The target was a DUF3846 domain-containing protein from Bacillales, possibly a single domain of it. Its binding site spanned helices, strands and loops, mixing aromatic and charged side chains with exposed backbone.

Target sequence: MNVYAINFNTKTFKIEADVHEIEYNNLDEQYEKLVELLNAEGLDVIDYNDDIAILVDDRGFEKKNNPVFEVKTEDNISCQLAGKLLFVRNIYNEESTDFGSITPQDVFHLKNNLLIALTGVLENTL

Starting antibody Fv: VH: QVQLVQSGAEVKKPGSSVKVSCKASGGTFSSLVISWVRQAPGQGLEWMGRIIVIVGTANYAQKFQGRVTITADESTSTAYMELSSLRSEDTAVYYCASPFRDEYGSQHILDIWGQGTMVTVSS VL: DIQMTQSPSSLSASVGDRVTITCRASQGIYKRLAWYQQKPGKAPKLLIYDASKLQTGVPSRFSGSGSGTDFTFTISSLQPEDIATYYCQQYLSALQTFGGGTKVEIK

Structure prediction before any mutation:
């Protein structure tokens, strides 16, 4: 699956955006690959809209040197998220919703509409 | 060990607001994620929202968006949940809860619970 | 919101019986699921996290299994002190949700 990622490089002082491809054989492996891509031990989910979800480290605020982003969802809810952000598609099946590939159309939508700002970088560990 | 102690029971009229406190002790308050969960009499558990204390950012369940405000005061190690425009359906026990601090655990697992605060909304 | 459908809503069983409770998520939640026990007049108590991991001090007769959308909670041999209401909770989403609860009673 393709994943759109946003991060802040504290060494170069640049916001980086890229598309990564991950491969998996089952949903447990999908989780492990997504958590690995986040450099995390677990993840948290916030829906940007019905079709696009944001994945983030569920312990990101505990980690030194993590960027803090302020993000507005499409329905104008502001949230602060710490660490690398991953964007994936919500895939609606008859029995459940699962995560799937971000599309080129999704990436263009995010580049044109996502309201995101760097609000800081975490300097201290807890 | 982290302990959570809540404010006492309250009786409120419809249309008013209630603000319940949750005082934390035995740990580092700024490192906590504090959730609020309510339970109407004879009903199930209902998650209301949470606060990430270090940044003061809260997330709310859609049902409560616009009526609930969750805050934290680091100087007193106290979190607050305020529910406005009260109705009789808001009669419930309100709990604060937090994860037991585990280096590998999720910040959303509710291991430490306050004793609960009964809020009664009646005319 | 991720909906959690818990079944049954209530059950009665004899001491020593095997009790099984299920939760179904409206979205794949991997293993991001906890089980809680609540006795009347008390705050809930965490029993199981990550679908199958027992919290410290929880008796081994309690177990959990599942991944994705379908989860099972089992009491291998029901004891009188297990009379309680049991809840599942998903914590994949920042907007967490509980199942409707299962009241367990002794016949």
């Amino acid at each position: 699956m393709n994943v759109y990622a946003i991060n802040f490089n504290t060494k170069t002082f640049k916001i980086e955006a890229d598309v990564h491809e991950i491969e998996y054989n089952n949903l447990d492996e999908q989780y492990e690959k997504l958590v690995e891509l986040l450099n995390a031990e677990g993840l948290d989910v916030i829906d940007y809209n019905d079709d696009i979800a944001i994945l983030v480290d569920d312990r990101g605020f505990e980690k030194k040197n993590n960027p803090v982003f302020e993000v507005k969802t499409e329905d104008n809810i502001s949230c602060q998220l710490a660490g690398k952000l991953l964007f994936v598609r919500n895939i609606y099946n008859e029995e459940s919703t699962d995560f799937g590939s971000i599309t080129p159309q999704d990436v263009f939508h995010l580049k044109n509409n996502l309201l995101i700002a760097l609000t800081g970088v975490l300097e201290n560990t807890l | 060990q982290v302990q959570l102690v809540q404010s006492g029971a309250e009786v409120k009229k419809p249309g008013s607001s209630v603000k319940v406190s949750c005082k934390a002790s035995g740990g580092t308050f700024s490192s906590l994620v504090i959730s609020w969960v309510r339970q109407a009499p004879g009903q199930g558990l209902e998650w209301m929202g949470r606060i990430i204390v270090i940044v003061g950012t809260a997330n709310y369940a859609q049902k409560f968006q616009g009526r609930v405000t969750i805050t934290a005061d680091e100087s007193t190690s106290t979190a607050y949940m305020e529910l406005s425009s009260l109705r009789s359906e808001d009669t419930a026990v309100y709990y604060c809860a937090s994860p037991f601090r585990d280096e590998y655990g999720s910040q959303h697992i509710l291991d430490i619970w306050g004793q609960g605060t009964m809020v009664t909304v009646s005319s | 919101d991720i909906q959690m459908t818990q079944s049954p809503s209530s059950l009665s069983a004899s001491v020593g019986d095997r009790v099984t409770i299920t939760c179904r998520a409206s979205q794949g939640i991997y293993k991001r699921l906890a089980w809680y026990q609540q006795k009347p007049g008390k705050a809930p108590k965490l029993l199981i996290y990550d679908a199958s991991k027992l919290q410290t001090g929880v008796p081994s007769r309690f177990s959990g299994s599942g991944s994705g959308t379908d989860f099972t909670f089992t009491i291998s041999s029901l004891q009188p002190e297990d009379i309680a209401t049991y809840y599942c909770q998903q914590y994949l989403s920042a907007l967490q949700t509980f199942g409707g609860g299962t009241k367990v009673e002794i016949k």

H: and L: mark heavy- and light-chain residues, numbered sequentially along each chain; target residues have no prefix. Initially, CDR-H2 covered Phe61, H:Arg50 and H:His108 engaged Asp44, CDR-L1 lay against Tyr31, and light-chain backbone paired with Val45 and Thr97. Structures and outcomes alike were computed, not measured, with each effect taken from a comparison of predicted interfaces.

## Variant 1: H:Val33 and H:Gln107

H:V33Y in CDR-H1 and H:Q107R in CDR-H3 came out ahead in the prediction, and this variant became the parent, the design on which further substitutions were tested. The valine had made no lasting contact, whereas tyrosine brushed Asp58, Arg59, Phe61 and Glu62. Arginine exchanged glutamine's hydrogen bond to the Asp58 backbone for a salt bridge with Glu62, despite approaching the positive Arg59. Either substitution could have supplied the gain.

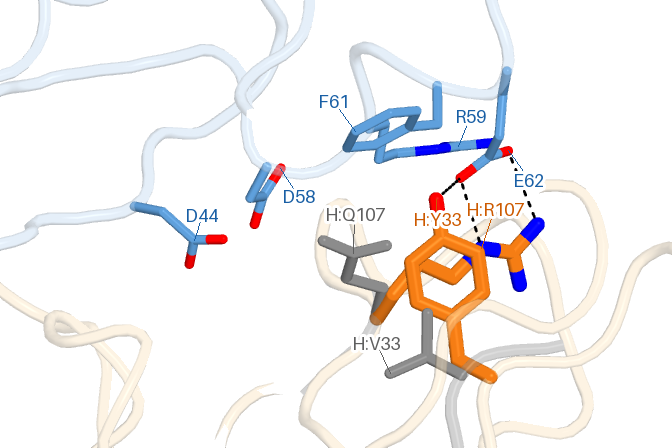
H:Q107R and H:V33Y near Asp58, Arg59, Phe61 and Glu62, with old side chains gray, new ones orange and target residues blue. These views use one predicted model apiece and draw its polar contacts as dashes; only those that persist from model to model count as bonds in the text.

## Variant 2: H:Ile54, L:Lys31 and L:Arg32

H:I54Y in CDR-H2, with L:K31N and L:R32W in CDR-L1, was predicted to be very damaging. No reliable pose emerged, so only the old contacts offered clues. H:Ile54 and L:Lys31 had made little contact in the parent, but L:Arg32 had hydrogen-bonded to Tyr31 and the Leu43 backbone and formed a salt bridge with Asp58. Tryptophan cannot reproduce that network, one possible cause.

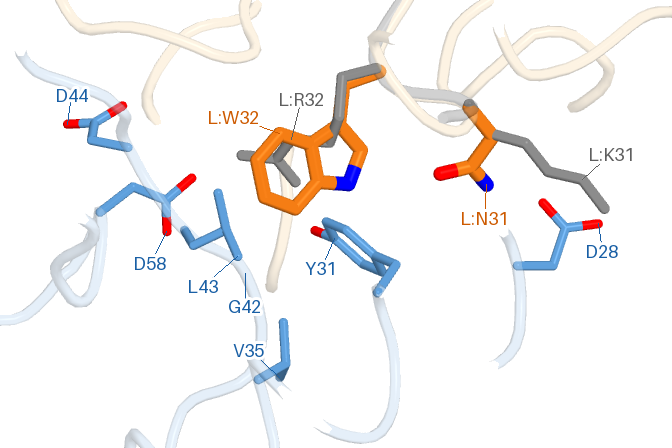
L:R32W and L:K31N overlaid on the parent's pose near Asp28, Tyr31, Leu43 and Asp58.

## Variant 3: H:Asp102 and L:Tyr30

The calculation strongly disfavored H:D102S in CDR-H3 with L:Y30N in CDR-L1, leaving the pose uncertain. Serine lacks the charge that had paired H:Asp102 with Arg59. Asparagine lacks the ring that L:Tyr30 had rested against Leu27, Tyr31 and Phe99 while hydrogen-bonding to Gln30. Either loss may have mattered.

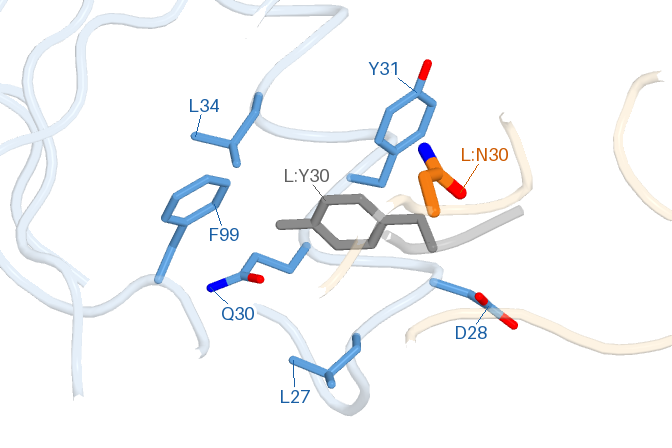
L:Y30N placed on the parent's pose beside Leu27, Gln30, Tyr31 and Phe99.

## Variant 4: H:Gly105, H:Arg107 and L:Gly28

H:G105R and the reversion H:R107Q in CDR-H3, plus L:G28D in CDR-L1, came out far behind in the prediction, without a dependable pose. The reversion removed the charge facing Glu62. The other substitutions put charges where H:Gly105 had skimmed Glu41, Gly42, Asp58 and Arg59, and where L:Gly28 had bonded to the Thr97 backbone. Their effects could not be separated.

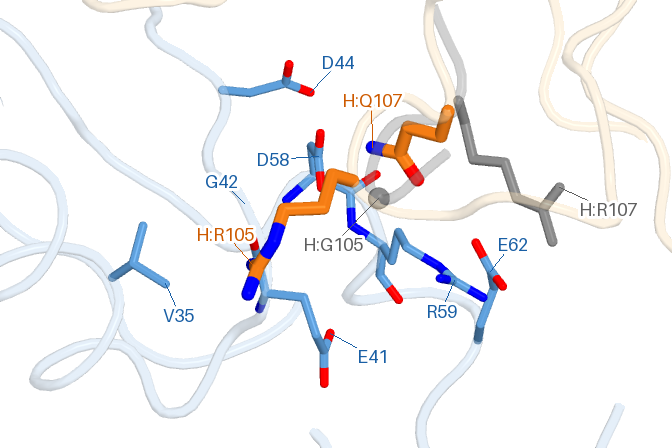
H:G105R and H:R107Q superimposed on the parent's pose near Glu41, Asp58, Arg59 and Glu62.

## Variant 5: H:Ile52, L:Gln27 and L:Tyr30

With H:I52M in CDR-H2 and L:Q27F and L:Y30E in CDR-L1, the antibody was expected to be a much weaker binder and could not be placed reliably. H:Ile52 had lain against Phe61, and L:Gln27 against Thr97. A charged glutamate plausibly suited the largely hydrophobic surroundings of L:Tyr30 poorly, though it was not tested alone.

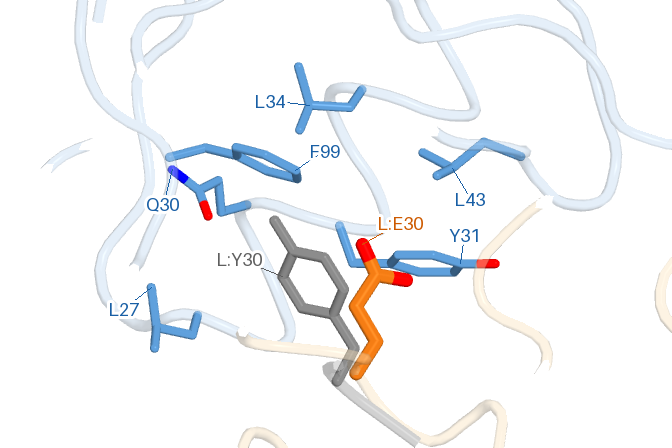
L:Y30E on the parent's pose among Leu27, Gln30, Tyr31 and Phe99.

## Variant 6: L:Lys31

L:K31S, alone in CDR-L1, was predicted to be very harmful and left the pose unresolved. The lysine had only grazed Asp28, so its contacts did not explain the result. Longer-range charge attraction or an influence on loop shape may have been involved.

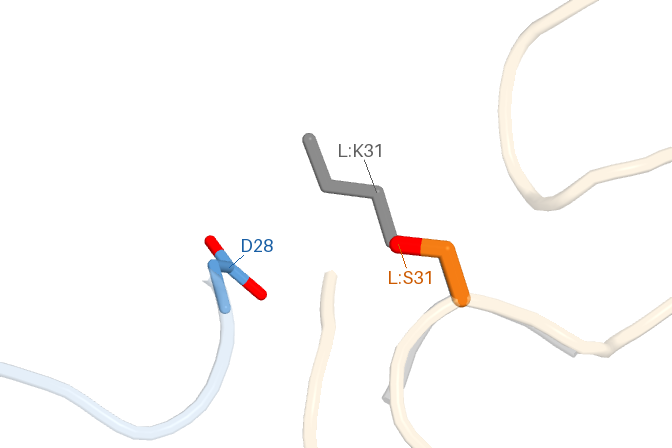
L:K31S overlaid on the parent's pose beside Asp28.

## Variant 7: H:Ser31, H:His108 and L:Ala94

H:S31T in CDR-H1, H:H108V in CDR-H3 and L:A94H in CDR-L3 were together disfavored by the calculation. Threonine settled against Leu126, and L:His94 added a backbone hydrogen bond to Asp44 while retaining Val45 and Ile46. Valine, however, contacted Asp58 and lost the hydrogen bond from H:His108 to Asp44, which perhaps outweighed those gains. Elsewhere, H:Arg101 gained a salt bridge to Glu62, H:Arg107 lost its packing there, and L:Arg32 lost its bond to Leu43.

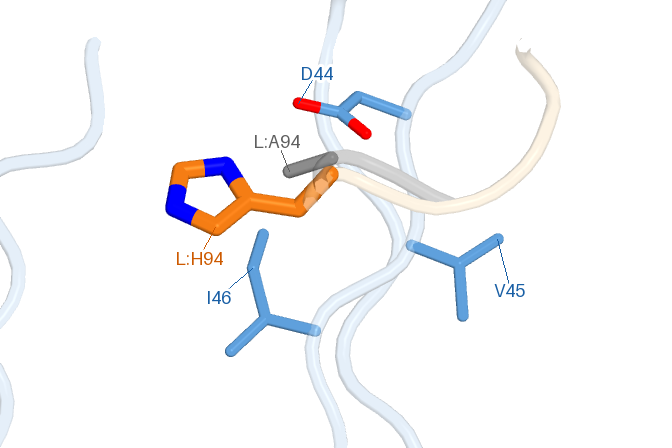
L:A94H beside Asp44, Val45 and Ile46.

## Variant 8: H:Val55, H:Asn59 and L:Leu92

Combining H:V55F and H:N59Q in CDR-H2 with L:L92Y in CDR-L3 was predicted to be severely damaging, and no trustworthy pose resulted. H:Val55 had touched Phe61, H:Asn59 had just reached Cys79, and L:Leu92 had fitted against Val45 and Phe99. Every replacement was larger, suggesting crowding.

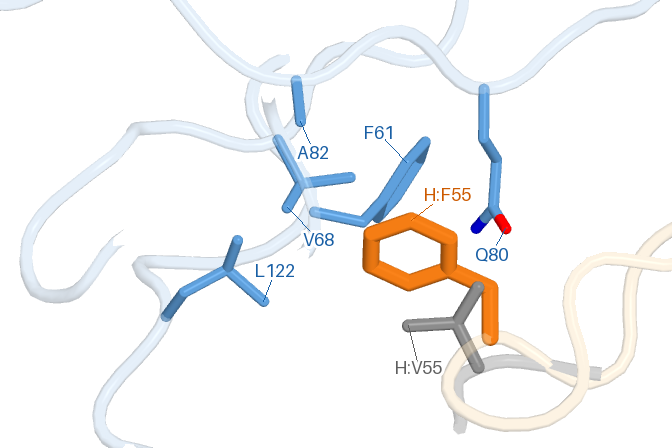
H:V55F set on the parent's pose near Phe61 and Gln80.

## Variant 9: H:Ile52 and H:Ser106

H:I52T in CDR-H2 with H:S106K in CDR-H3 fell far behind in the prediction, with no settled pose. Threonine offered Phe61 less hydrophobic surface than isoleucine, while lysine put a long, charged chain where serine had lightly met Asp58. Either could have been responsible.

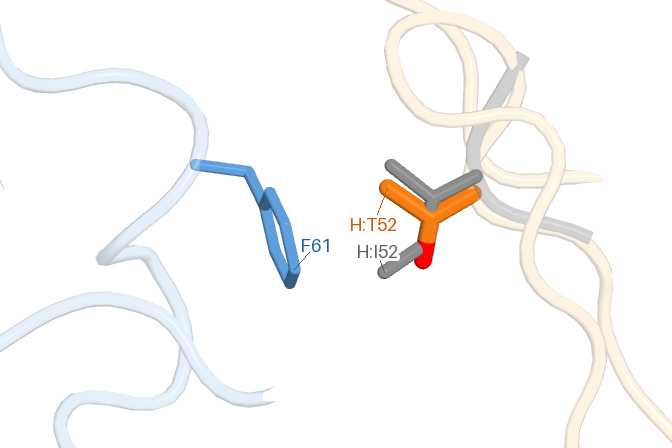
H:I52T on the parent's pose next to Phe61.

## Variant 10: L:Leu92

L:L92M in CDR-L3 was predicted to be tolerated, finishing about level with the parent, and was not kept. Methionine preserved the backbone bond to Val45 and the packing with Val45 and Phe99, and also reached Tyr31 and Leu43. Meanwhile, L:Tyr30 shifted from Leu27, Gln30 and Phe99 toward Asp28 and Glu32, possibly offsetting the added contact.

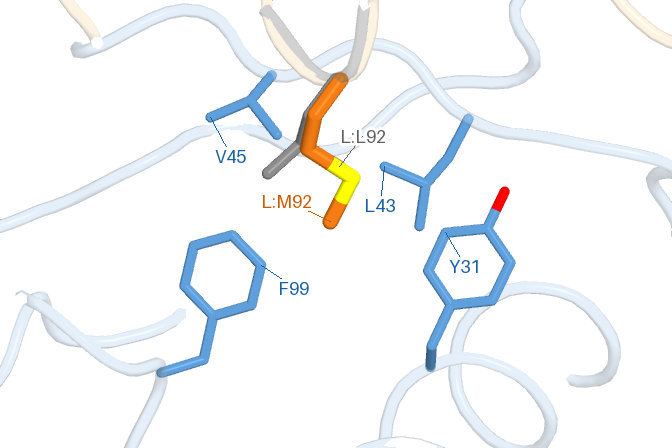
L:L92M among Tyr31, Leu43, Val45 and Phe99.

## Variant 11: H:Ile52 and L:Tyr30

Pairing H:I52F with L:Y30N was expected to give a far weaker binder. Phenylalanine could in principle stack with Phe61, but there was no credible pose to show it. The loss of the tyrosine ring beside Leu27, Tyr31 and Phe99 was again a possible cause.

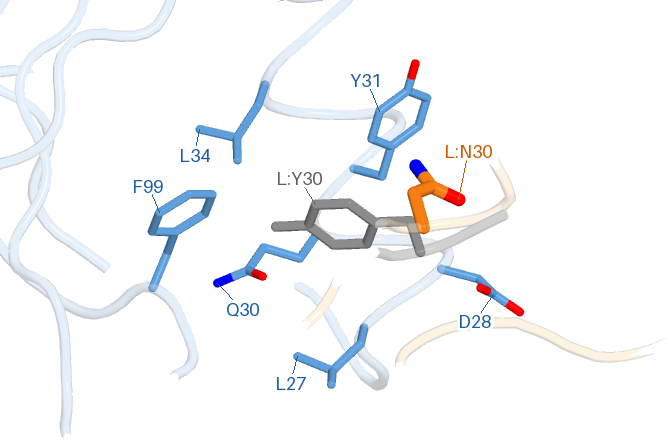
L:Y30N superimposed on the parent's pose near Leu27, Tyr31 and Phe99.

## Variant 12: H:Asp102, L:Tyr30 and L:Lys31

H:D102Y, L:Y30S and L:K31Y were heavily disfavored by the calculation, and the binding geometry was unclear. They removed the charge paired with Arg59, the ring against Tyr31 and the lysine near Asp28. Variant 6 suggested that losing the lysine alone might have sufficed.

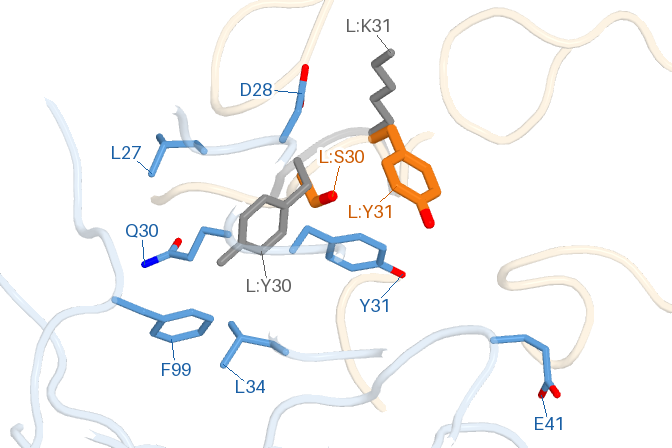
L:Y30S and L:K31Y on the parent's pose near Leu27, Asp28, Tyr31 and Phe99.

## Variant 13: H:Thr57 and L:Leu95

H:T57S in CDR-H2 and L:L95I in CDR-L3 were predicted to be harmless but brought no clear gain, so the parent stayed. Threonine's hydrogen bond to Gln80 gave way to a glancing contact, suggesting that the bond was dispensable. Neither L:Leu95 nor its replacement engaged the target consistently.

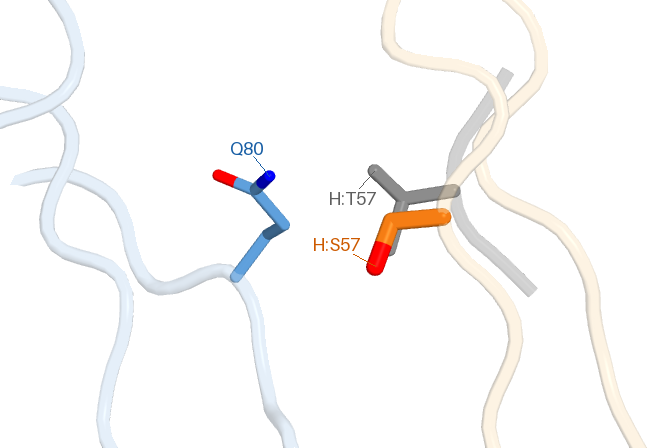
H:T57S beside Gln80.

## Variant 14: L:Leu92 and L:Ser93

The CDR-L3 pair L:L92I and L:S93M came out far behind in the prediction and yielded no reliable pose. Isoleucine branches next to the backbone, which here had bonded to Val45, and methionine added bulk where serine had skirted Asp44 and Val45. Either might have disturbed the backbone pairing.

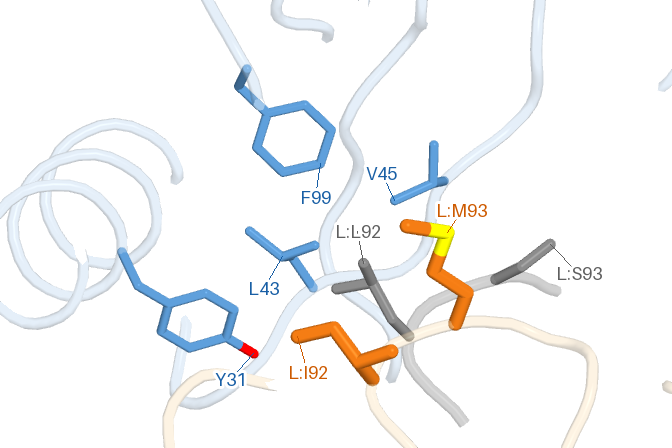
L:L92I and L:S93M with Tyr31, Leu43, Val45 and Phe99.

## Variant 15: H:Gly105

H:G105I in CDR-H3 was predicted to be advantageous and was carried into the new parent. Glycine's faint contacts became firmer packing against Glu41, although H:Arg107 stopped packing with Glu62 and L:Ala94 with Ile46. Isoleucine may have helped by covering the nonpolar part of the glutamate or by stiffening the loop. Bulk alone at this position therefore seemed unlikely to explain variant 4.

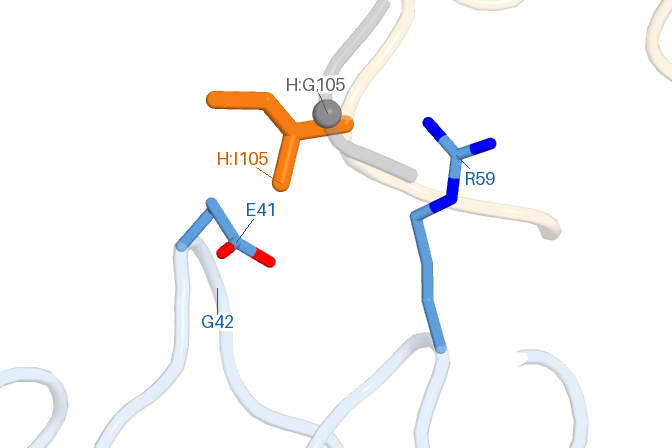
H:G105I near Glu41, Gly42 and Arg59.

## Variant 16: H:Thr57, H:Arg101 and H:His108

The calculation favored H:T57S combined with H:R101E and H:H108N in CDR-H3, and this variant became the parent. Serine still lay against Gln80, and neither H:Arg101 nor its replacement held a stable target contact. Asparagine lost histidine's packing with Asp44 but, unlike valine, kept the hydrogen bond. L:Ala94 regained Ile46, while H:Tyr33 lost its hydrogen bond and packing with Glu62, and H:Ile54 its contact with Leu126. These contacts did not clearly explain the gain.

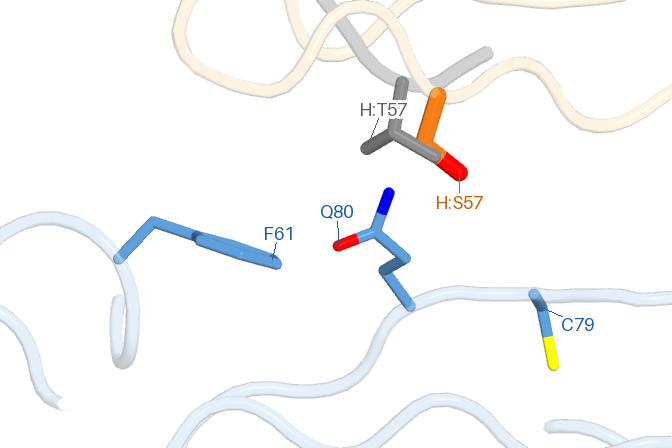
H:T57S near Phe61, Cys79 and Gln80.

## Variant 17: L:Gln27, L:Gly28 and L:Arg32

L:Q27L, L:G28K and L:R32L, all in CDR-L1, were predicted to be harmful and were dropped. L:Leu27 reached Phe99 as well as Thr97. L:Lys28 kept the Thr97 backbone bond, touched Leu27 and formed a salt bridge with Asp98, while H:Tyr33 gained a bond to the Asp58 backbone. Yet L:Leu32 only grazed Tyr31 and Leu43, and losing arginine's polar network probably outweighed the additions.

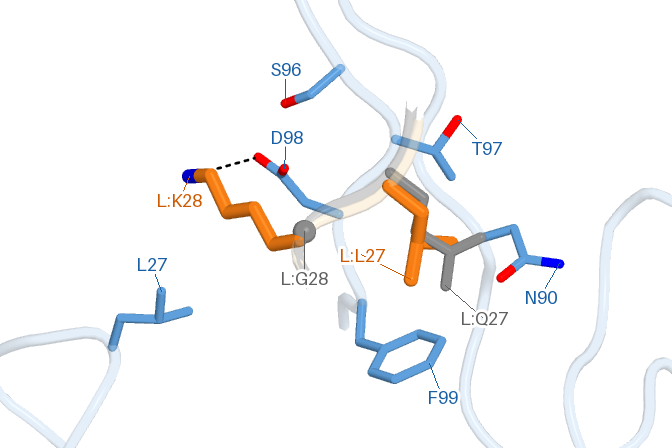
L:G28K and L:Q27L near Leu27, Thr97, Asp98 and Phe99.

## The resulting design

Variant 16 was the overall best, carrying H:V33Y, H:T57S, H:R101E, H:G105I, H:Q107R and H:H108N with an unchanged light chain. It came out far ahead of the starting antibody in the prediction, with a confidently modelled interface.

Final sequence: VH: QVQLVQSGAEVKKPGSSVKVSCKASGGTFSSLYISWVRQAPGQGLEWMGRIIVIVGSANYAQKFQGRVTITADESTSTAYMELSSLRSEDTAVYYCASPFEDEYISRNILDIWGQGTMVTVSS VL: DIQMTQSPSSLSASVGDRVTITCRASQGIYKRLAWYQQKPGKAPKLLIYDASKLQTGVPSRFSGSGSGTDFTFTISSLQPEDIATYYCQQYLSALQTFGGGTKVEIK

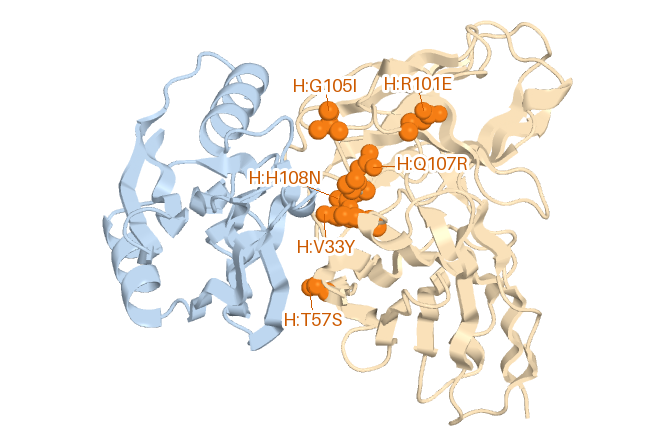
The whole final complex, with the target pale blue, the binder pale orange and side chains that differ from the start as orange spheres.

On the light chain, the predictions favored an aromatic L:Tyr30 against Leu27, Tyr31 and Phe99, a positive L:Lys31 near Asp28, and L:Arg32 linking Tyr31, Leu43 and Asp58. Leucine or methionine suited L:92, with backbone pairing to Val45 and Thr97 preserved. On the heavy chain, they favored aliphatic H:Ile52, H:Ile54 and H:Val55 around Phe61, isoleucine at H:105, and H:Arg50 plus a hydrogen-bonding side chain at H:108 facing Asp44. H:Tyr33 and H:Arg107 were favored as a pair.

The predictions argued against replacing L:Tyr30, L:Lys31 or L:Arg32, changing the aliphatic cluster at Phe61, or trading polar anchors for hydrophobic side chains. Most of these cautions came from combined substitutions, and only L:K31S was shown to be disfavored on its own.